The binder in this tutorial covers a mostly helical surface formed by stretches near both ends of the target's chain. The target is an ArnR1-like winged helix-turn-helix domain-containing protein from Methanocella, possibly just one domain of it, and the binder is a nanobody.

Target sequence: MADENVEAMVGYISGNVRRKQIVEALSRGAESIEALGKLTRIPRLSLDKMMEEMAGKNIVKKEKNVYKLTEAGEQATTVLKAMR

Starting nanobody: QVQLQESGGGLVAAGGSLRLSCAASGNIRLILNMGWYRQAPGKERELVASISMDGSTNYADSVKGRFTISRDNAKNTVYLAMASLKPEDTAVYYCAALQVILRSSYPGLYEKNNYWGQGTQVTVSS

Folding the sequences together gives this model.
């Protein structure tokens, strides 16, 4: 069950290089939309939409102005790292 | 546990073609990589072709342009289409799978398990 959800997240993230950039930045400790923008070089409007979509898929969470990977997002990131 | 079942081996004349199949069953979640290795008598097992979870492929130099790996995700099956076969391709061909096991009590911790099929003989006559 949980592994099936992690597989879906991996497929979603790996289908877009910008999604991979976002999760990598988060896994290295980026927490603000400004830091994410600087590290990923994604235009702010696109970045806002992508973060909202990823939050809706339970990959990331936002608490006050801090973004973090969810537990499931951390697991998906772990699988992505193991794929290399 | 993951079980791998190969099929499609046999005897074929040089220049001919064969298609190997490998069906995976059991606990098939988080299989990162599936592929084919081969071993000729007196030689070490060598990678032939692999395909990863994201669809990217890898081939040994000796088979590039002649062999094609593909997979059917709905059937959890990988295929090796072998064309322009040479006597040097004679070997036992093994299906292999690499699985990740996530440990929920330790975020970020994982184990990798390798699984192997029983092998199928490919013999290419001159």
């Amino acid at each position: 069950m949980a592994d099936e959800n992690v597989e879906a997240m991996v497929g979603y993230i790996s289908g877009n290089v910008r999604r991979k950039q976002i999760v990598e930045a988060l896994s290295r400790g980026a927490e603000s939309i400004e830091a994410l923008g600087k590290l990923t070089r994604i235009p702010r409007l696109s970045l806002d939409k992508m973060m909202e979509e990823m939050a809706g898929k339970n990959i990331v969470k936002k608490e006050k102005n801090v973004y973090k990977l969810t537990e499931a997002g951390e697991q998906a990131t772990t699988v992505l790292k193991a794929m290399r | 546990q993951v079980q791998l079942q190969e099929s499609g081996g046999g005897l074929v004349a040089a220049g001919g073609s064969l298609r190997l199949s490998c069906a995976a069953s059991g606990n098939i979640r988080l299989i990162l990589n599936m592929g084919w290795y081969r071993q000729a008598p007196g030689k070490e097992r060598e990678l032939v072709a692999s395909i990863s979870m994201d669809g990217s492929t890898n081939y040994a130099d000796s088979v590039k342009g002649r062999f094609t790996i593909s997979r059917d995700n709905a059937k959890n099956t990988v295929y090796l289409a072998m064309a322009s076969l040479k006597p040097e391709d004679t070997a036992v061909y093994y299906c292999a799978a690499l699985q990740v096991i996530l440990r929920s009590s330790y975020p970020g911790l994982y184990e990798k398990n390798n699984y192997w099929g029983q092998g199928t003989q490919v013999t290419v006559s001159s």

All structures and outcomes here come from computation, with nothing measured by experiment. Numbering runs sequentially along each chain rather than by an antibody scheme. Replacements are always in the nanobody, whose binding loops are CDR1, CDR2 and CDR3. Each variant is made from, and compared with, the best design so far, called the incumbent.

## Variant 1: position 32

Is L to N at position 32 predicted to improve on the starting design for binding the target?

Result: No, it's a large step backward, and the starting design remains the incumbent. In CDR1, L32 rests against target A82 and M83, whereas the variant has no reliable placement on the target. Asparagine is similar in size to leucine but polar, and its amide probably finds little to hydrogen-bond with among these nonpolar side chains.

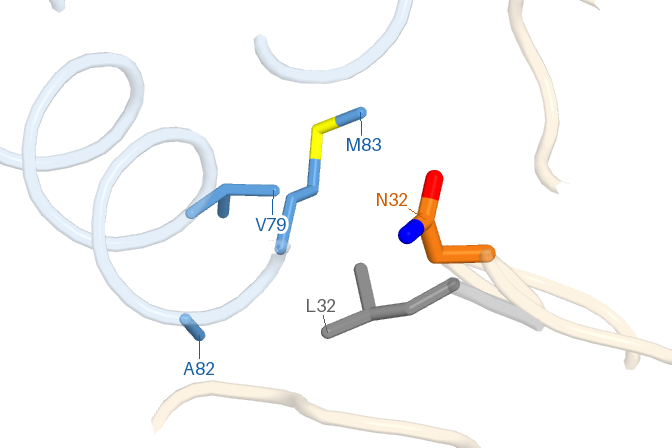
L to N at position 32, overlaid on the earlier pose near target V79, A82 and M83, with the old side chain gray, the new one orange and target residues blue. Here and below, any dashes link polar atoms that lie close in one sampled model; some don't hold up in repeat predictions, and the text doesn't count them.

## Variant 2: positions 32 and 105

Is predicted binding worse or better with L to A at position 32 and S to P at position 105?

Result: Better, and both replacements carry forward. A32 keeps the contacts with target A82 and M83, while P105 in CDR3 grazes target E71 where serine had no lasting contact.

The neighbors shift too. Binder N33 gains a hydrogen bond to the backbone of target A82 and packs against M83, and binder L30 reaches target V6. Binder L30 and L102 leave target V79, and binder R29 stops packing against target E7. A smaller nonpolar residue may let CDR1 settle differently, though the proline could also contribute.

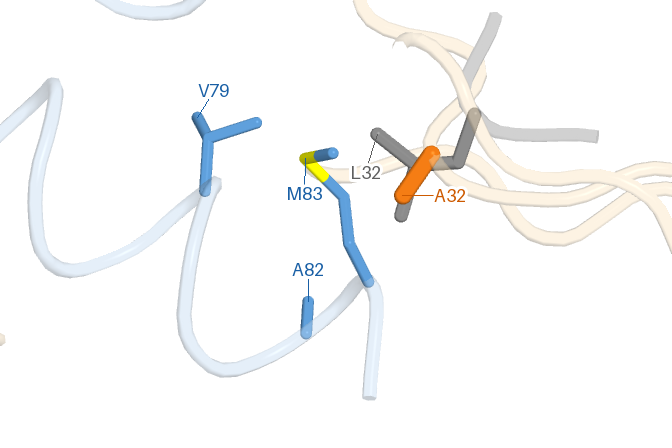
L to A at position 32, beside target V79, A82 and M83.

## Variant 3: positions 28 and 104

Do I to L at position 28 and S to G at position 104 raise, lower or preserve predicted binding?

Result: They raise it, and both join the incumbent. Position 28 in CDR1 has no persistent contact either way. In CDR3, S104 only brushes target E71, but G104 makes a backbone hydrogen bond to target Q75. Glycine's flexibility may allow that bond, although its effect is not isolated. The gain comes despite binder L102 losing target T78 and binder P107 losing target E71.

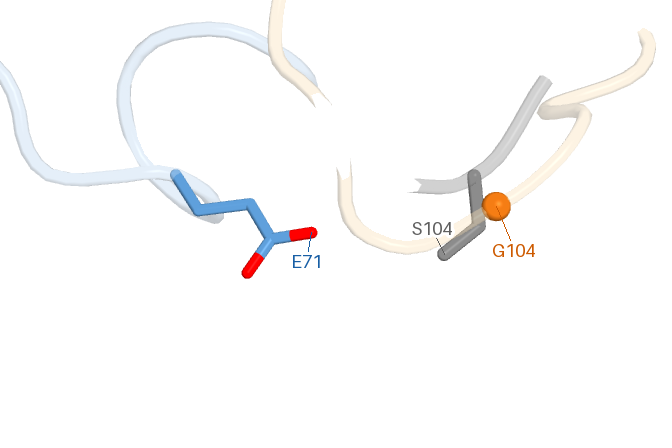
S to G at position 104, near target E71.

## Variant 4: positions 53 and 100

Are M to F at position 53 and V to F at position 100 expected to improve on the incumbent?

Result: No, they're a large step backward and are dropped. M53 in CDR2 nestles among target E7, V10, V79 and M83, and V100 in CDR3 also meets target V79. With the phenylalanines, no dependable pose emerges. Rigid rings may crowd a patch that accommodates flexible methionine and compact valine, but either replacement could be responsible.

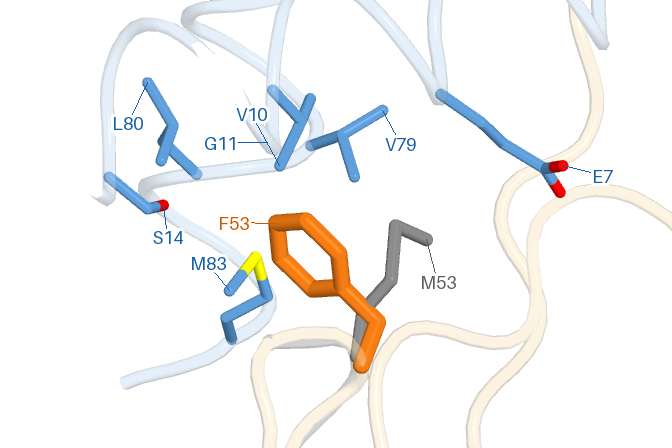
M to F at position 53, overlaid on the earlier pose near target E7, V10, V79 and M83.

## Variant 5: positions 30 and 54

Is modelled binding worse or better with L to F at position 30 and D to I at position 54?

Result: Much worse, so the incumbent stays. L30 in CDR1 packs against target D3, V6 and E7, with a backbone hydrogen bond to E7. D54 in CDR2 lies against target S14 and M83. The variant's placement is too uncertain to assign contacts. The ring might disturb CDR1, or isoleucine might fit poorly where a short polar side chain sat.

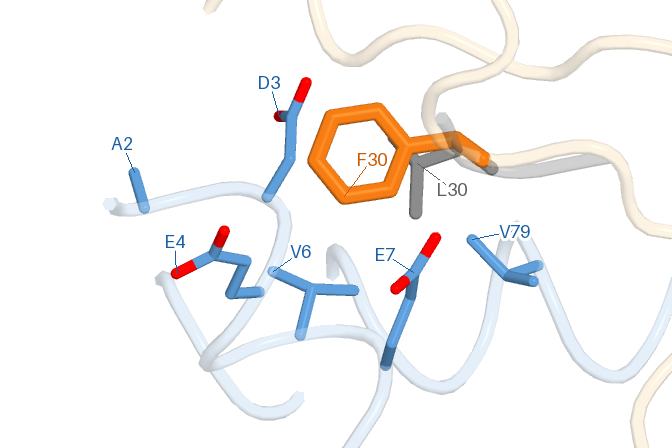
L to F at position 30, overlaid on the earlier pose near target D3, V6, E7 and V79.

## Variant 6: positions 98 and 110

Do L to I at position 98 and Y to R at position 110 raise, lower or preserve computed binding?

Result: They lower it sharply, and neither is kept. Both sit in CDR3. R110 still meets target T78 as tyrosine did, but I98 loses leucine's contact with target A82. Binder N33 and S52 lose their hydrogen bonds to the backbones of target A82 and M83, respectively, and N33 no longer packs against M83. The pair seems to loosen the hold on the end of this helix.

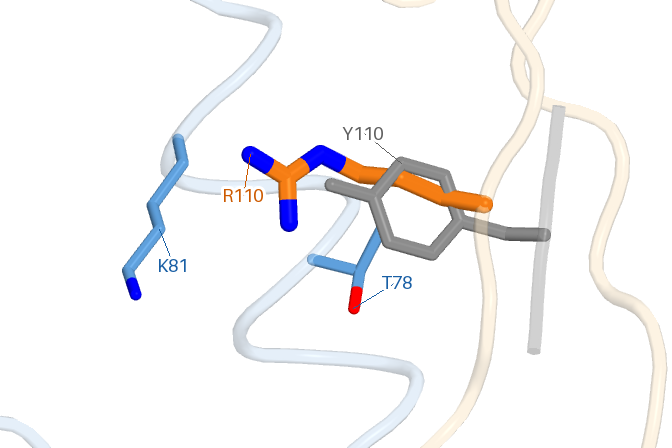
Y to R at position 110, beside target T78 and K81.

## Variant 7: position 29

Is R to H at position 29 a predicted improvement over the incumbent?

Result: No, it's a major step backward, and arginine stays. R29 in CDR1 packs against target D3 and forms a salt bridge with target E4. H29 merely skims target D3, E4 and E7. Histidine is shorter and mostly uncharged at neutral pH, so this acidic patch probably needs arginine's reach and positive charge.

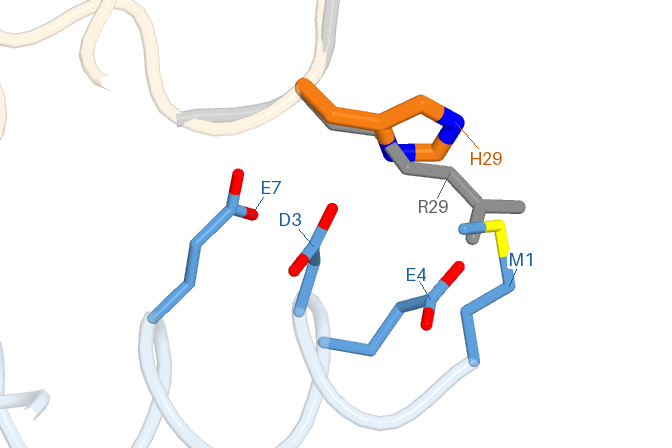
R to H at position 29, near target D3, E4 and E7.

## Variant 8: positions 30 and 52

Is binding expected to be worse or better with L to F at position 30 and S to E at position 52?

Result: Far worse, and the pair is set aside. L30 ordinarily contacts target D3, V6 and E7, while S52 in CDR2 packs against target M83 and hydrogen-bonds to its backbone. The variant yields no trustworthy pose. Glutamate is longer than serine and lacks its hydroxyl donor, which could disrupt that bond. F30 has now appeared in two heavy losses, though never alone.

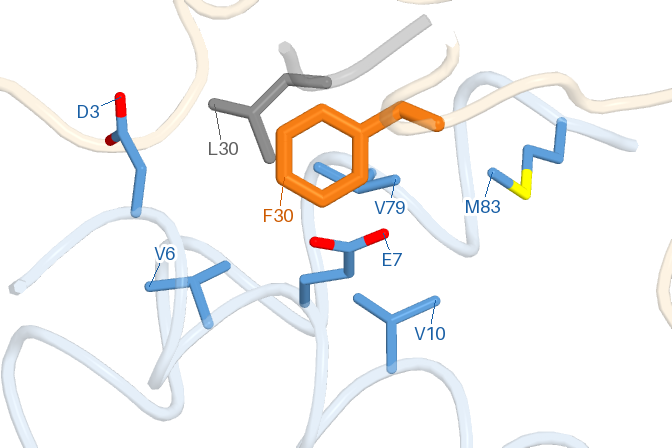
L to F at position 30, beside target D3, V6, E7 and V79.

## Variant 9: position 33

Does N to K at position 33 raise, lower or preserve predicted binding?

Result: It raises it, and K33 enters the incumbent. N33 in CDR1 hydrogen-bonds to the backbone of target A82 and packs against target M83. K33 instead bonds to the backbone of target R84, the last residue of the sequence shown. Lysine's length and positive charge plausibly suit the exposed backbone oxygens just beyond the helix.

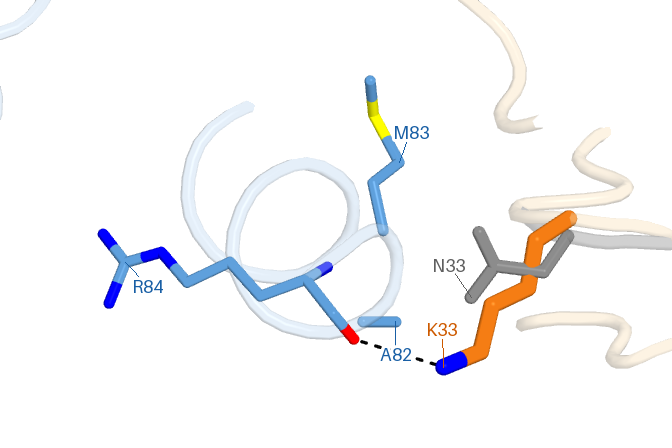
N to K at position 33, near target A82, M83 and R84.

## Variant 10: positions 54 and 106

Are D to Q at position 54 and Y to F at position 106 predicted to improve binding?

Result: No, they're a big step backward, and the incumbent stands. Q54 keeps aspartate's contacts with target S14 and M83 and adds target G11. F106 in CDR3 grazes target E71, where tyrosine had no regular contact. However, binder S52 loses its hydrogen bond to the backbone of target M83, and binder M53 loses target V10. The longer side chain at 54 may displace its CDR2 neighbors, so an added contact need not be a gain.

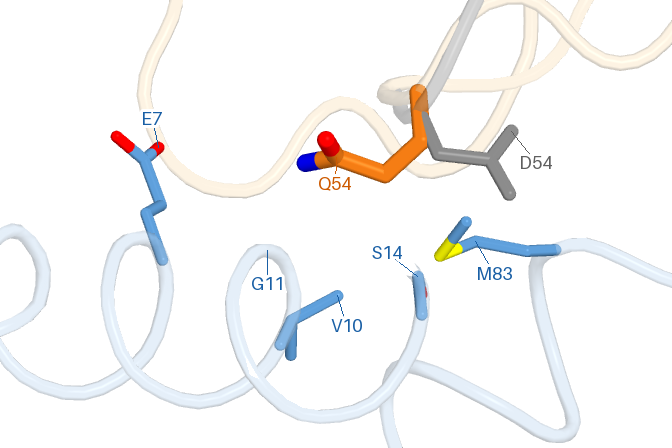
D to Q at position 54, near target V10, G11, S14 and M83.

## Variant 11: position 103

Is modelled binding worse or better with R to Y at position 103?

Result: Neither; it is about unchanged, and R103 stays. Neither side chain at this CDR3 position keeps in touch with the target, which probably explains why trading a charge for a ring matters so little.

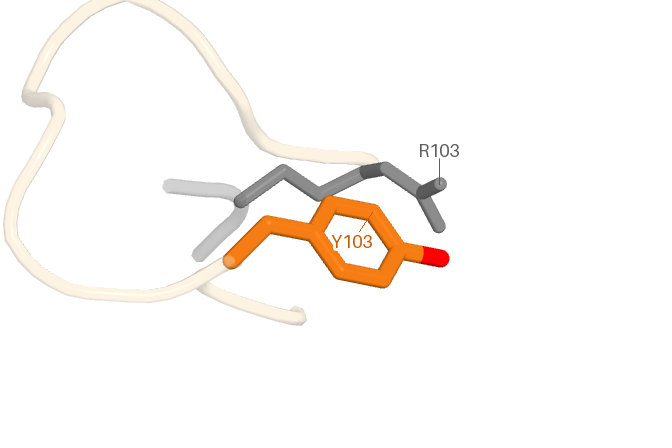
R to Y at position 103, with no target residue close enough to draw.

## Variant 12: positions 54 and 100

Do D to M at position 54 and V to I at position 100 raise, lower or preserve expected binding?

Result: They lower it greatly, and both are discarded. In the incumbent, D54 meets target S14 and M83, and V100 meets target V79. The variant cannot be placed with confidence. Both replacements add bulk, and methionine also removes a charge. Crowding would fit the earlier losses involving these positions, but the two effects cannot be separated.

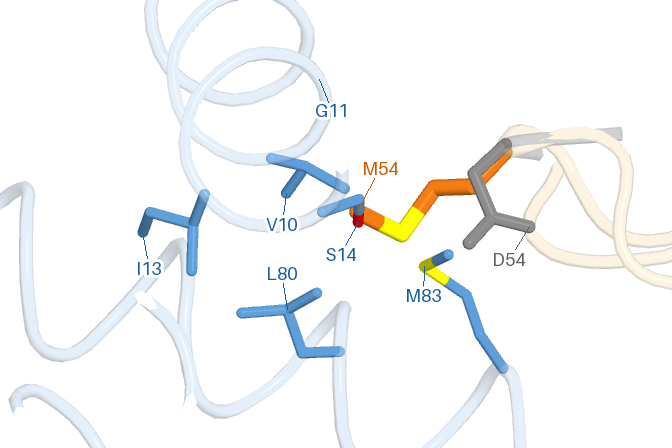
D to M at position 54, overlaid on the earlier pose near target V10, G11, S14 and M83.

## Variant 13: positions 34, 106 and 112

Are M to Q at position 34, Y to R at position 106 and K to E at position 112 a computed improvement over the incumbent?

Result: Yes, an improvement, and all three carry forward. Position 34 in CDR1 and position 106 in CDR3 have no sustained target contact before or after. E112 in CDR3 only brushes target A82, as lysine did. The contacts do not explain this gain.

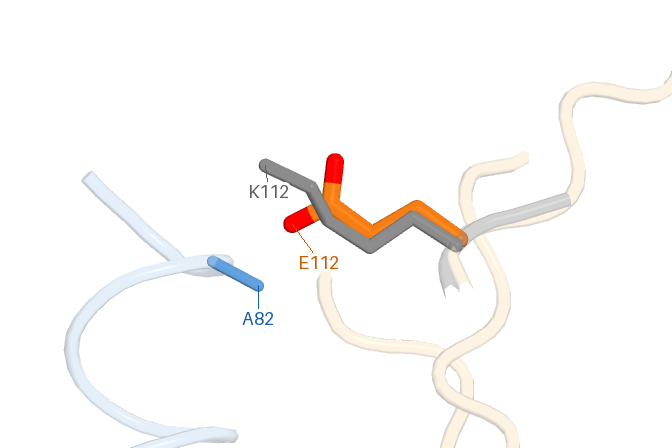
K to E at position 112, near target A82.

## Variant 14: positions 111 and 113

Is predicted binding worse or better with E to D at position 111 and N to K at position 113?

Result: Neither; it is essentially unchanged, and the incumbent remains. These CDR3 positions make no consistent contact in either design, so a shorter acid and an added positive charge likely have little to act on.

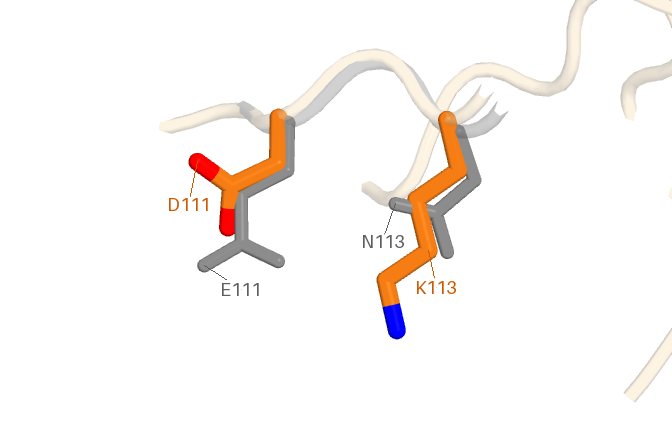
E to D at position 111 and N to K at position 113, with no target residue close enough to draw.

## Variant 15: positions 28, 30 and 104

Do L to V at position 28, L to I at position 30 and G to D at position 104 raise, lower or preserve modelled binding?

Result: They lower it, and none is adopted. V28 loses leucine's faint touch on target E7. I30 retains the contacts with target D3, V6 and E7, including the backbone hydrogen bond, and adds target V79. D104 only grazes target Q75, losing glycine's backbone bond to it. That loss is a plausible cause, since serine also lacked the bond, but the other replacements may share responsibility.

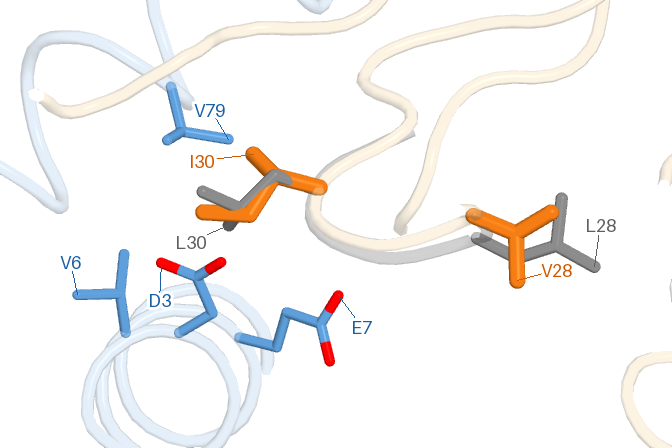
L to I at position 30 and L to V at position 28, near target D3, V6, E7 and V79.

## Variant 16: position 111

Is E to D at position 111, by itself, a predicted improvement over the incumbent?

Result: No, it's on par, and E111 stays. Neither acid engages the target steadily. This suggests that variant 14 was not hiding a gain and a loss that cancelled.

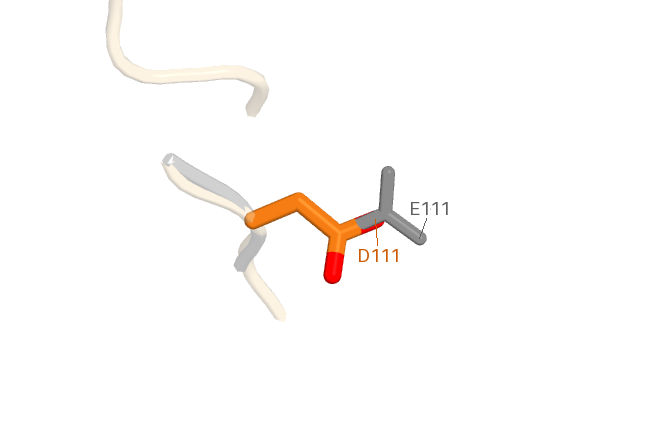
E to D at position 111, with no target residue close enough to draw.

## Variant 17: positions 103 and 114

Is computed binding worse or better with R to Y at position 103 and N to Q at position 114?

Result: Neither; it is roughly unchanged, and the incumbent is kept. Both CDR3 positions lack lasting target contacts before and after, so the outcome fits the indifference seen at 103 alone.

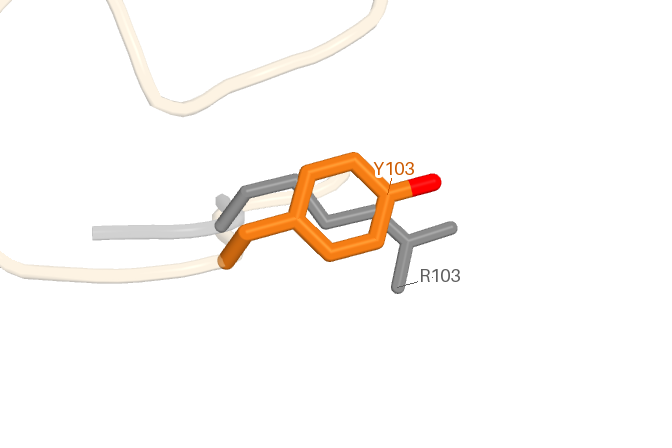
R to Y at position 103, with no target residue close enough to draw.

## Variant 18: positions 54, 105 and 110

Do D to L at position 54, P to A at position 105 and Y to F at position 110 raise, lower or preserve predicted binding?

Result: They lower it steeply, and the incumbent holds. D54 lies against target S14 and M83, P105 against target E71, and Y110 against target T78. The variant has no convincing pose. It gives up a charge, a backbone constraint and a hydroxyl together, so the cause is uncertain, although every variant replacing D54 has fared much worse.

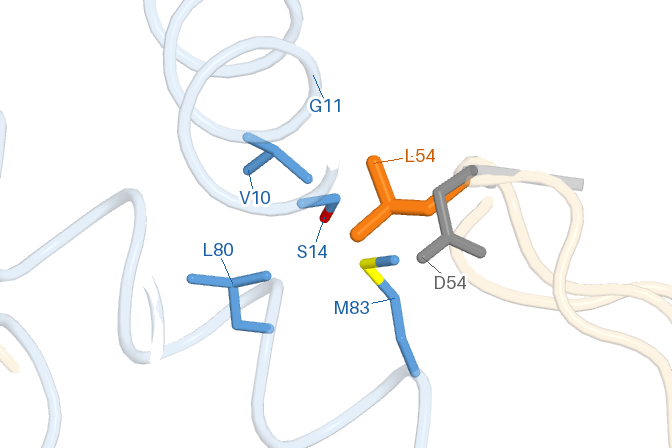
D to L at position 54, overlaid on the earlier pose near target V10, G11, S14 and M83.

## What this target wants

The best design overall is variant 13, which combines the replacements from variants 2, 3, 9 and 13. It is predicted to bind far better than the starting nanobody, with a confidently modelled interface.

Final nanobody: QVQLQESGGGLVAAGGSLRLSCAASGNLRLIAKQGWYRQAPGKERELVASISMDGSTNYADSVKGRFTISRDNAKNTVYLAMASLKPEDTAVYYCAALQVILRGPRPGLYEENNYWGQGTQVTVSS

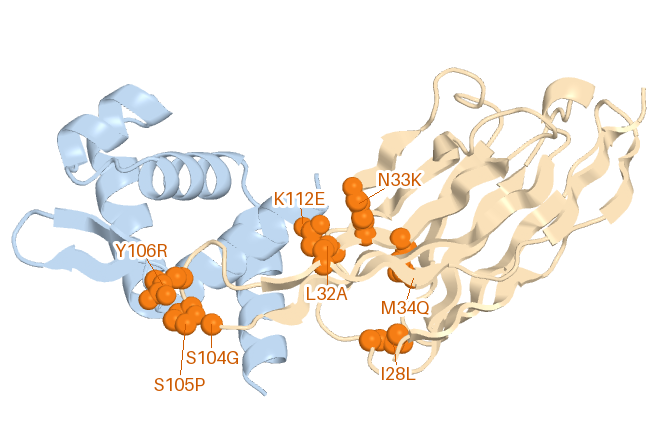
The whole final complex, with the target pale blue, the binder pale orange and side chains that differ from the start as orange spheres.

In CDR1, the predictions favor long, positive side chains at either edge of the site: R29 for salt bridges with target E4 and E7, and K33 for the backbone of target R84. Single replacements support both choices. Between them, L30 lies along target D3, V6 and E7, and small, nonpolar A32 sits against target A82 and M83.

In CDR2, they favor a small hydrogen-bond donor, S52, for the backbone of target M83, flexible M53 for the patch around target V10, V79 and M83, and short, acidic D54 beside target S14. In CDR3, nonpolar L98, V100 and L102 meet target A82, V79 and Q75, respectively, and G104 offers its backbone to Q75. Binder P105, P107 and Y110 line target E71, E74 and T78.

The predictions argue most directly against histidine at 29 and asparagine at 32. From combined replacements only, they also discourage phenylalanine at 30 or 53, glutamate at 52, larger side chains at 54 or 100, and giving up L98, G104 or Y110. The replacements tried at 103, 111, 113 and 114 make little predicted difference.